# A nanobody against a DUF2513 domain-containing protein

The starting design was a 114-residue nanobody (VHH), seated across strands and helices of a DUF2513 domain-containing protein from Gammaproteobacteria. All structures and binding outcomes here came from computation, and none was measured.

Target sequence: MKEYESVEKILHDFSQLEKNNIFPFLREEFGTINTAYLLYQAIDQGVDIYAYLVNGKSIIEFDVSNTDNSISKNEIITVEEYAKTIQGKGKAKLVARNNLNALLKKAITQ

Starting nanobody: QVQLVESGGGLVQAEGSLRLSCLVSGDIFSLGILGWYRQAPGKQREFVARISSGGTTKYADSVRGRFTISKDNSKKTLYLQMGSLQPEDTAVYYCRLLGAFDYWGQGTQVTVSS

Structure prediction before any mutation:
Amino acid sequence: MKEYESVEKILHDFSQLEKNNIFPFLREEFGTINTAYLLYQAIDQGVDIYAYLVNGKSIIEFDVSNTDNSISKNEIITVEEYAKTIQGKGKAKLVARNNLNALLKKAITQ
Amino acid sequence: QVQLVESGGGLVQAEGSLRLSCLVSGDIFSLGILGWYRQAPGKQREFVARISSGGTTKYADSVRGRFTISKDNSKKTLYLQMGSLQPEDTAVYYCRLLGAFDYWGQGTQVTVSS
Repeated sequence: MKEYESVEKILHDFSQLEKNNIFPFLREEFGTINTAYLLYQAIDQGVDIYAYLVNGKSIIEFDVSNTDNSISKNEIITVEEYAKTIQGKGKAKLVARNNLNALLKKAITQ
Repeated sequence: QVQLVESGGGLVQAEGSLRLSCLVSGDIFSLGILGWYRQAPGKQREFVARISSGGTTKYADSVRGRFTISKDNSKKTLYLQMGSLQPEDTAVYYCRLLGAFDYWGQGTQVTVSS
């Protein structure tokens, strides 16, 4: 039924999900949020999985239910812990390091 | 080239056990969420179990308590230990790496006889 949703509608729906569900959850977990940037998203059966870089220090991964937008926390790790996993050679690791560094740079401007 | 290769499937009696393996080629094993999915004849593929990069596990209700997902980072291998198998567990089992990337294996057949 939603085969050809516009890009504009997709971006709007995600913005509403962030405003109404994700950011309140992040505030509950971290208190004051100075920055929160999407690190990655994965689509799974019945849920979407998100990871956010929070306050330039923490990465939180969680599931969001496609049925009711309820959120289930998976884990919180430090940027340092995540950075260790993406060291080494390979295009995928290089892309991951570049993405993390770009988001950290944005977080520093706060 | 990234490839996910499942192995360890086969025929097993009800109440038996089986361990599936998924070898991940390429330098991406540590980057993502790893999971097992299954597709029984005539049914849609369904989630079985998932393990995050940090080791947090999640399971479908139908397998909780019977199946254990784990990984060995040094061998770049994801595992599914399946216990107390029932005929309803008969399916093709697929390995998946998801997160920033989304890759699927070719599948391995598990058949549980009564």

Numbering runs sequentially along each chain, with no antibody scheme. The binder's CDR1 lay against the helices, with L31 on target I86, A92 and K93. CDR2 met the strands around target E75, while binder Y37, R50 and R96 converged on target D44. Each trial edited the best design so far, called the reference, and was compared with it.

## CDR2 and CDR3 against the strands

Trial 1, S to P at position 53, strengthened predicted binding. Serine had grazed only target E75, whereas proline also brushed Y40, E61 and T85. Binder S52 moved its hydrogen bond from target E75 to E61, and binder D27 lost its salt bridge to target K93. Proline may have stiffened CDR2 in a useful shape. This became the reference.

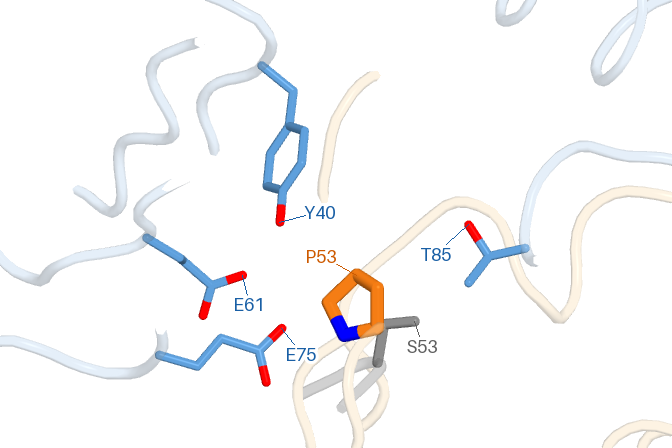
S to P at position 53 near target Y40, E61, E75 and T85, with the old side chain gray, the new one orange and target residues blue. Here and below, any dashes link polar atoms that lie close in one sampled model; the text counts only contacts that most of the models share.

In trial 2, L to M at position 98 did essentially nothing to predicted binding. Leucine had rested against target A42 and D44, and methionine, similarly hydrophobic, kept only A42. The reference stayed.

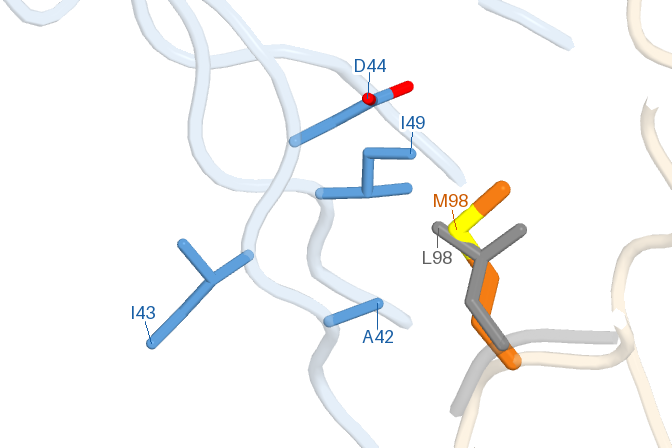
L to M at position 98 beside target A42, I43, D44 and I49.

## The loops across the helices and strands

With trial 3's edits, S to D at position 30, L to Q at 31 and R to S at 96, the modelled complex appeared far less stable. No reliable pose emerged. The old side chains had supplied a hydrogen bond to the target's T85 backbone, hydrophobic contact with its helices and a salt bridge to its D44, so there were several possible culprits.

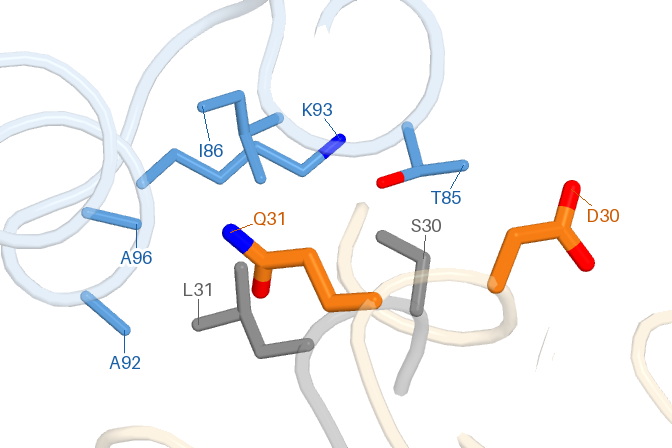
S to D at position 30 and L to Q at 31 near target T85, I86, A92 and K93.

Carrying L to K at position 31, G to Y at 55 and G to S at 99, the trial 4 design was predicted to be a far weaker binder. Its placement was uncertain. A positive charge replacing the leucine beside target K93 may have hurt, as may side chains where the glycines had skimmed target E75, Q41 and A42.

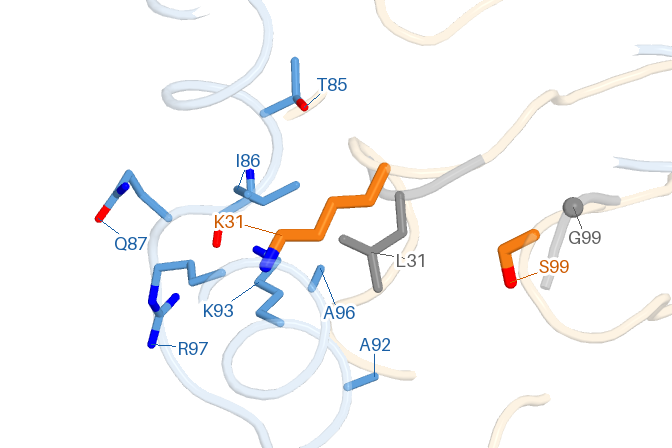
L to K at position 31 and G to S at 99, laid onto the earlier pose, near target I86, A92, K93 and A96.

Trial 5 combined S to F at position 52, G to L at 55 and L to I at 98, and greatly weakened predicted binding. The model could not place the binder convincingly. Phenylalanine cannot reproduce serine's hydrogen bond to target E61, though no edit was isolated.

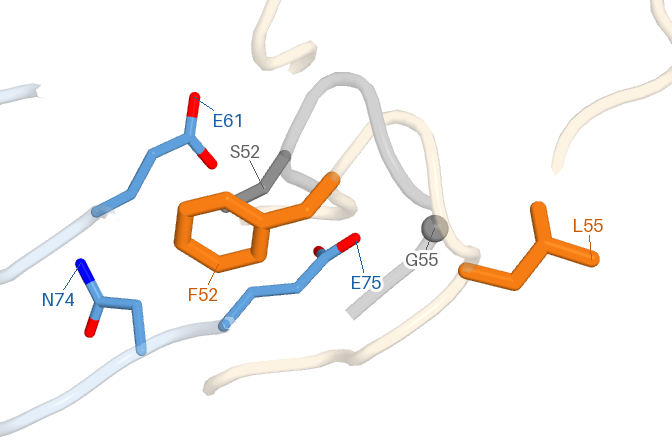
S to F at position 52 and G to L at 55 beside target E61, N74 and E75.

In trial 6, G to K at position 54, G to L at 99 and A to V at 100 sharply reduced predicted binding, leaving no dependable pose. Binder G54 had hydrogen-bonded through its backbone to target E75. Lysine might seem a good partner for that acid, but the turn may need glycine's freedom, and the CDR3 edits clouded the reading.

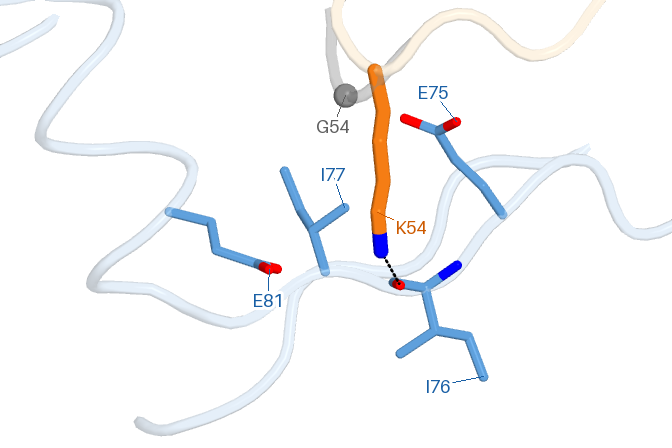
G to K at position 54 near target E75, I76, I77 and E81.

With D to Q at position 27 and L to F at 98, the trial 7 complex appeared less stable in the model. Binder Q27 went from glancing contact to a backbone hydrogen bond with target K93, and F98 added target I49 to leucine's contacts. These gains did not explain the decline.

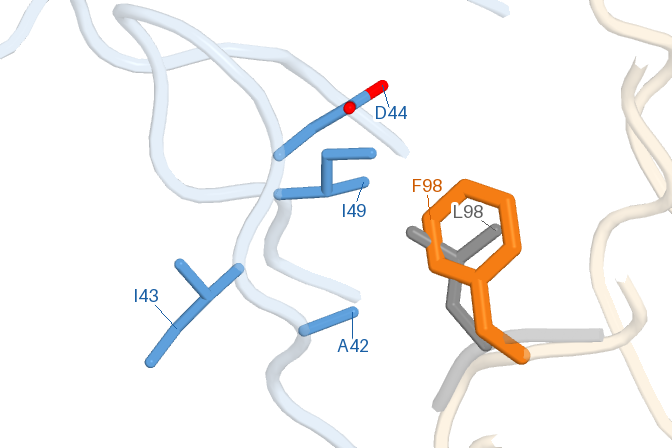
L to F at position 98 beside target A42, D44 and I49.

Trial 8, with D to S at position 27, S to Y at 30 and G to D at 99, gave a much weaker predicted binder. Binder Y30 traded serine's bond to target T85 for contact with I86, A92 and K93, while S27 and D99 contributed little. Binder K58 lost its bond to target S72, and L98 left target A42, suggesting a disturbance across the interface.

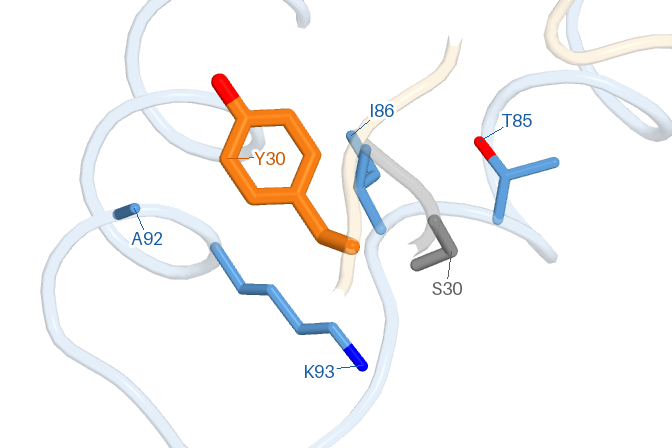
S to Y at position 30 against target T85, I86, A92 and K93.

Trial 9, G to N at position 54 with L to Y at 98, greatly weakened predicted binding. No trustworthy pose remained. Asparagine may have disturbed the turn at target E75, or tyrosine may have crowded target A42 and D44.

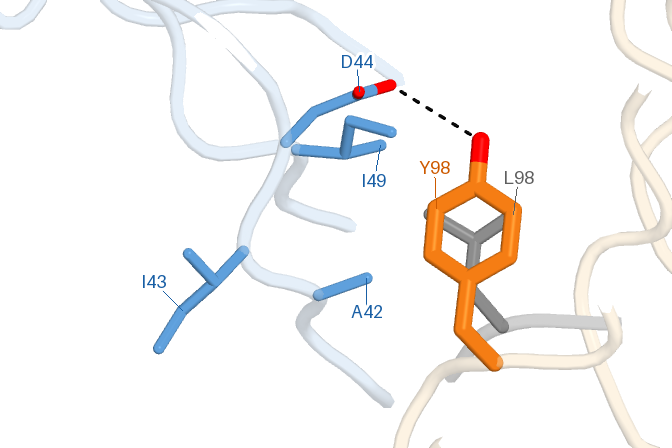
L to Y at position 98 near target A42, D44 and I49.

## CDR2 beside target E61 and E75

In trial 10, L to M at position 31 and S to N at 52 cut predicted binding sharply. Methionine kept leucine's helix contacts. Asparagine still hydrogen-bonded to target E61, but leaned against it instead of E75. These modest shifts did not clearly account for so large a drop.

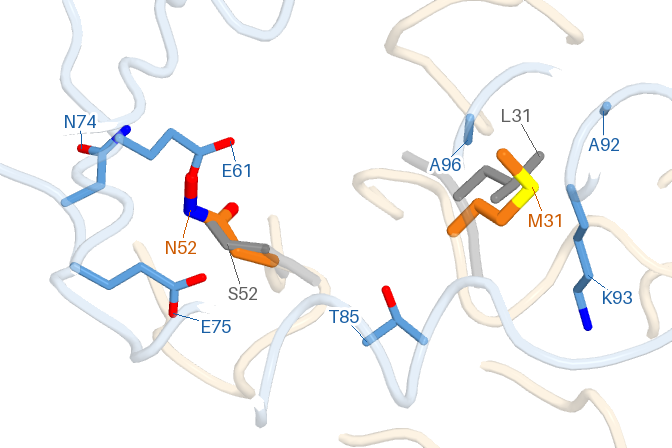
L to M at position 31 and S to N at 52 among target E61, E75, A92 and K93.

Carrying G to K at position 54 and K to P at 58, trial 11's modelled complex appeared far less stable, and its pose was unresolved. Binder K58 had formed a salt bridge with target D63 and hydrogen bonds with S72 and N74, which proline cannot replace. The change at 54 could also have contributed.

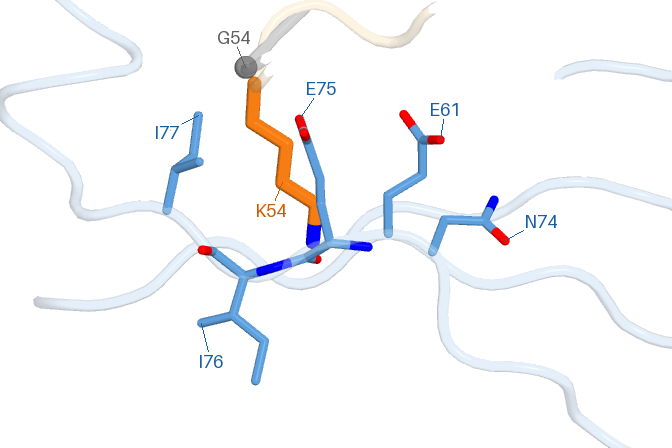
G to K at position 54, laid onto the earlier pose, near target E61, N74 and E75.

With only S to T at position 52, trial 12 was predicted to be a far weaker binder and had no credible pose. Threonine keeps the hydroxyl and adds just a methyl group, so the space by target E61 and E75 probably tolerated little beyond serine.

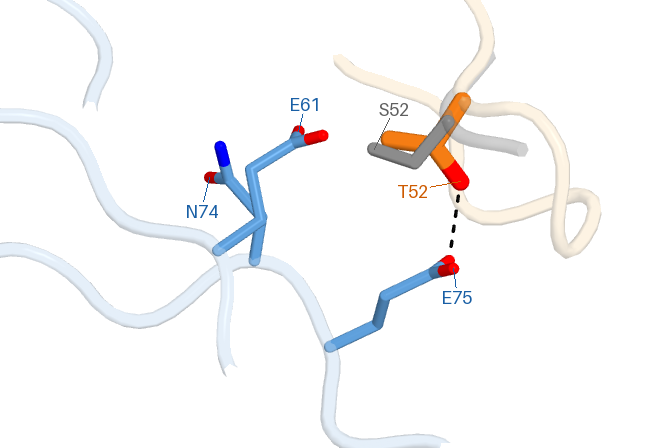
S to T at position 52 beside target E61, N74 and E75.

Trial 13, T to L at position 56, greatly weakened predicted binding. Threonine had hydrogen-bonded to target E75 through both backbone and side chain, whereas leucine merely pressed against E61, E75 and I77. Binder R50 lost its salt bridge to target D44, and F47 its backbone bond to target Q45. The extra bulk may have nudged the binder out of position.

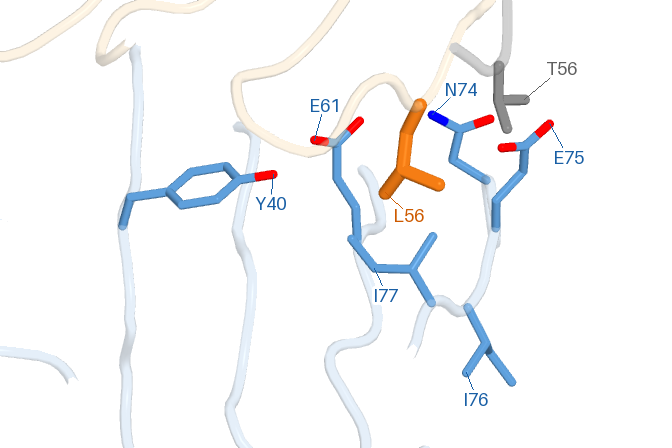
T to L at position 56 among target E61, E75 and I77.

In trial 14, S to T at position 52 and G to T at 99 reduced predicted binding severely. The pose shifted: binder T52 left target E61 and E75 for N74, T99 met target T85, and L31 slid off target I86 and A92. This fitted the idea of little room at 52.

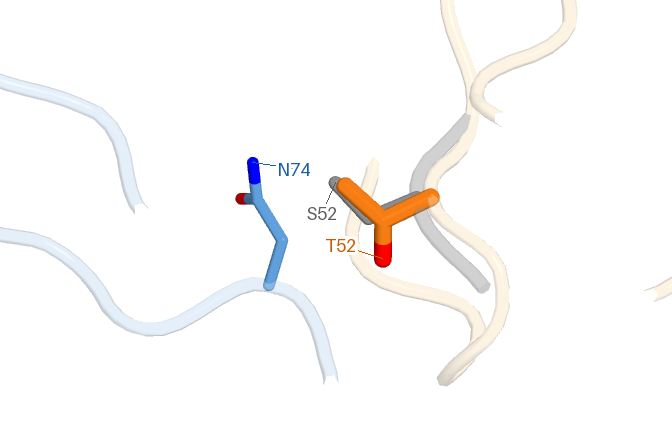
S to T at position 52 beside target N74, with the old binder laid onto the new pose.

## CDR3 facing the helices

With A to W at position 100 and F to Y at 101, trial 15's modelled complex appeared more stable. Alanine had only grazed target Q41, but tryptophan lay against L39, Y40, A96 and N99 and hydrogen-bonded to Y82. Tyrosine settled on target A92, where the reference's phenylalanine had no consistent contact. The large indole plausibly filled unused space, although the edits were not separated. Both were carried forward.

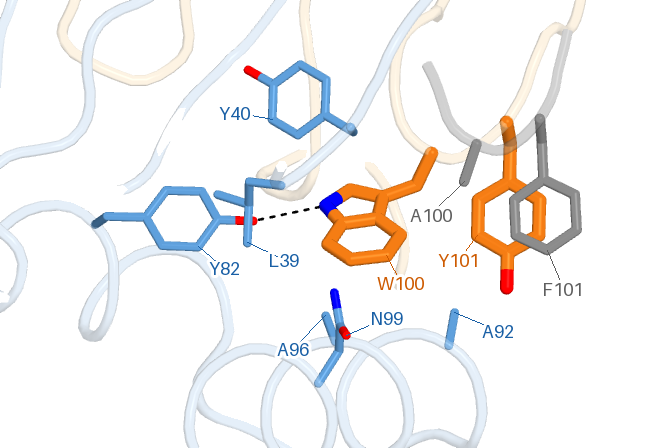
A to W at position 100 and F to Y at 101 against target L39, Y40, Y82, A92, A96 and N99.

## Binder position 56 and the surrounding interface

Trial 16, with T to N at position 56 and R to N at 96, was predicted to be a far weaker binder, with no secure placement. Binder T56 had held target E75, while R96 had bonded to the target's I43 backbone and D44. Short, neutral asparagine cannot supply arginine's salt bridge, though either edit could have been responsible.

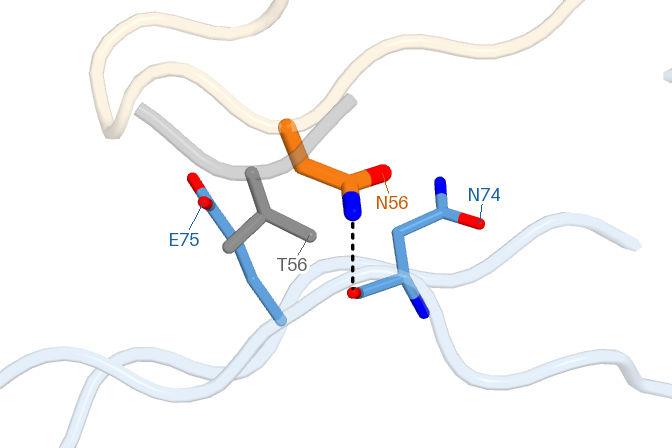
T to N at position 56 beside target N74 and E75.

Trial 17, I to P at position 28 and T to P at 56, weakened predicted binding. Binder position 28 lost its faint contact with target A92. P56 touched target E75 and I77 but, lacking both a backbone NH and a hydroxyl, lost the hydrogen bonds. Binder F47 also lost its bond to target Q45.

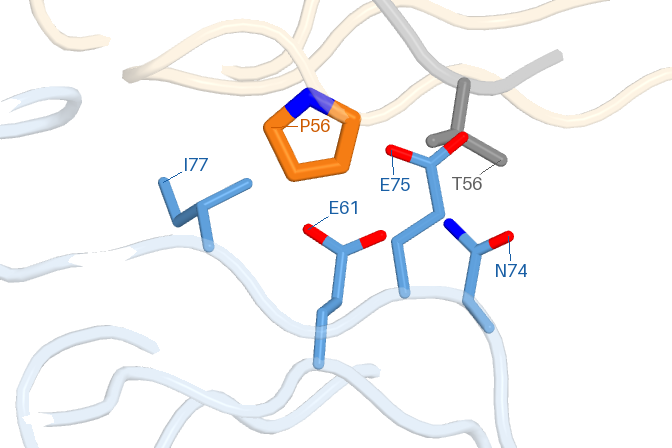
T to P at position 56 near target E61, E75 and I77.

In trial 18, I to V at position 28, S to G at 30 and T to G at 56 improved predicted binding. Binder V28 only brushed target A92 and K93, G30 gave up the bond to target T85, and G56 kept the backbone bond to target E75. Binder F29 gained a backbone bond to target K93, and I33 and P53 gained contact with target Y40 and T85 respectively. Binder L31 and W100 left target I86 and L39. Smaller side chains perhaps let the loops settle closer, but no edit could be credited alone. All three were kept.

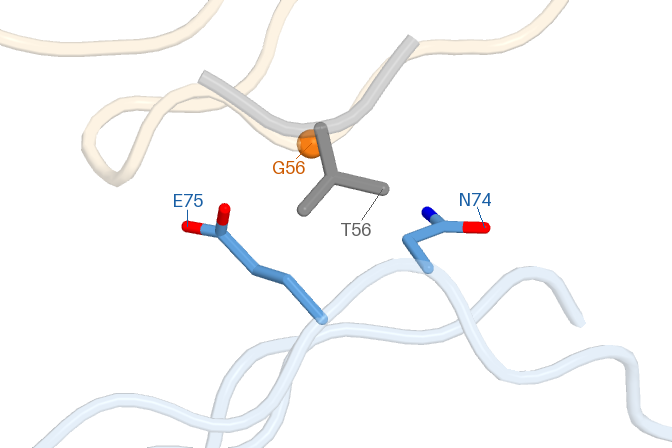
T to G at position 56 beside target N74 and E75.

## What this target wants

Trial 18 gave the best design, combining V28, G30, P53, G56, W100 and Y101. It had a confidently modelled interface and was predicted to bind far better than the start.

Final nanobody: QVQLVESGGGLVQAEGSLRLSCLVSGDVFGLGILGWYRQAPGKQREFVARISPGGGTKYADSVRGRFTISKDNSKKTLYLQMGSLQPEDTAVYYCRLLGWYDYWGQGTQVTVSS

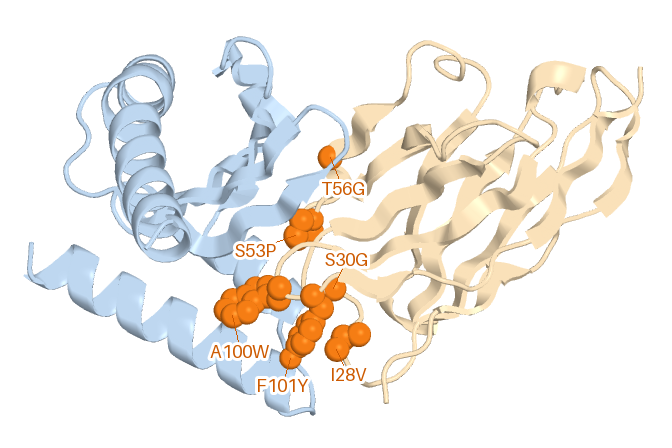
The whole final complex, with the target pale blue, the binder pale orange and side chains differing from the start as orange spheres.

The predictions favored a compact CDR2, with serine at 52 bonding to target E61, proline at 53 against target Y40, Y82 and T85, and glycines at 54 to 56 offering their backbone to target E75. Basic binder residues R50, K58 and R96, together with Y37, served the acidic target D44 and D63. Hydrophobic contact came from binder L31 and I33 and from leucine at 98, where methionine did about as well. The favored CDR3 put tryptophan at 100 against target A96 and N99, and tyrosine at 101 against target A92.

The clearest things to avoid were threonine at binder position 52 and leucine at 56, each predicted to be very costly alone. Replacing G54, G55, G99, L31, K58 or R96 also fared badly, though always alongside other edits, so those warnings are less certain.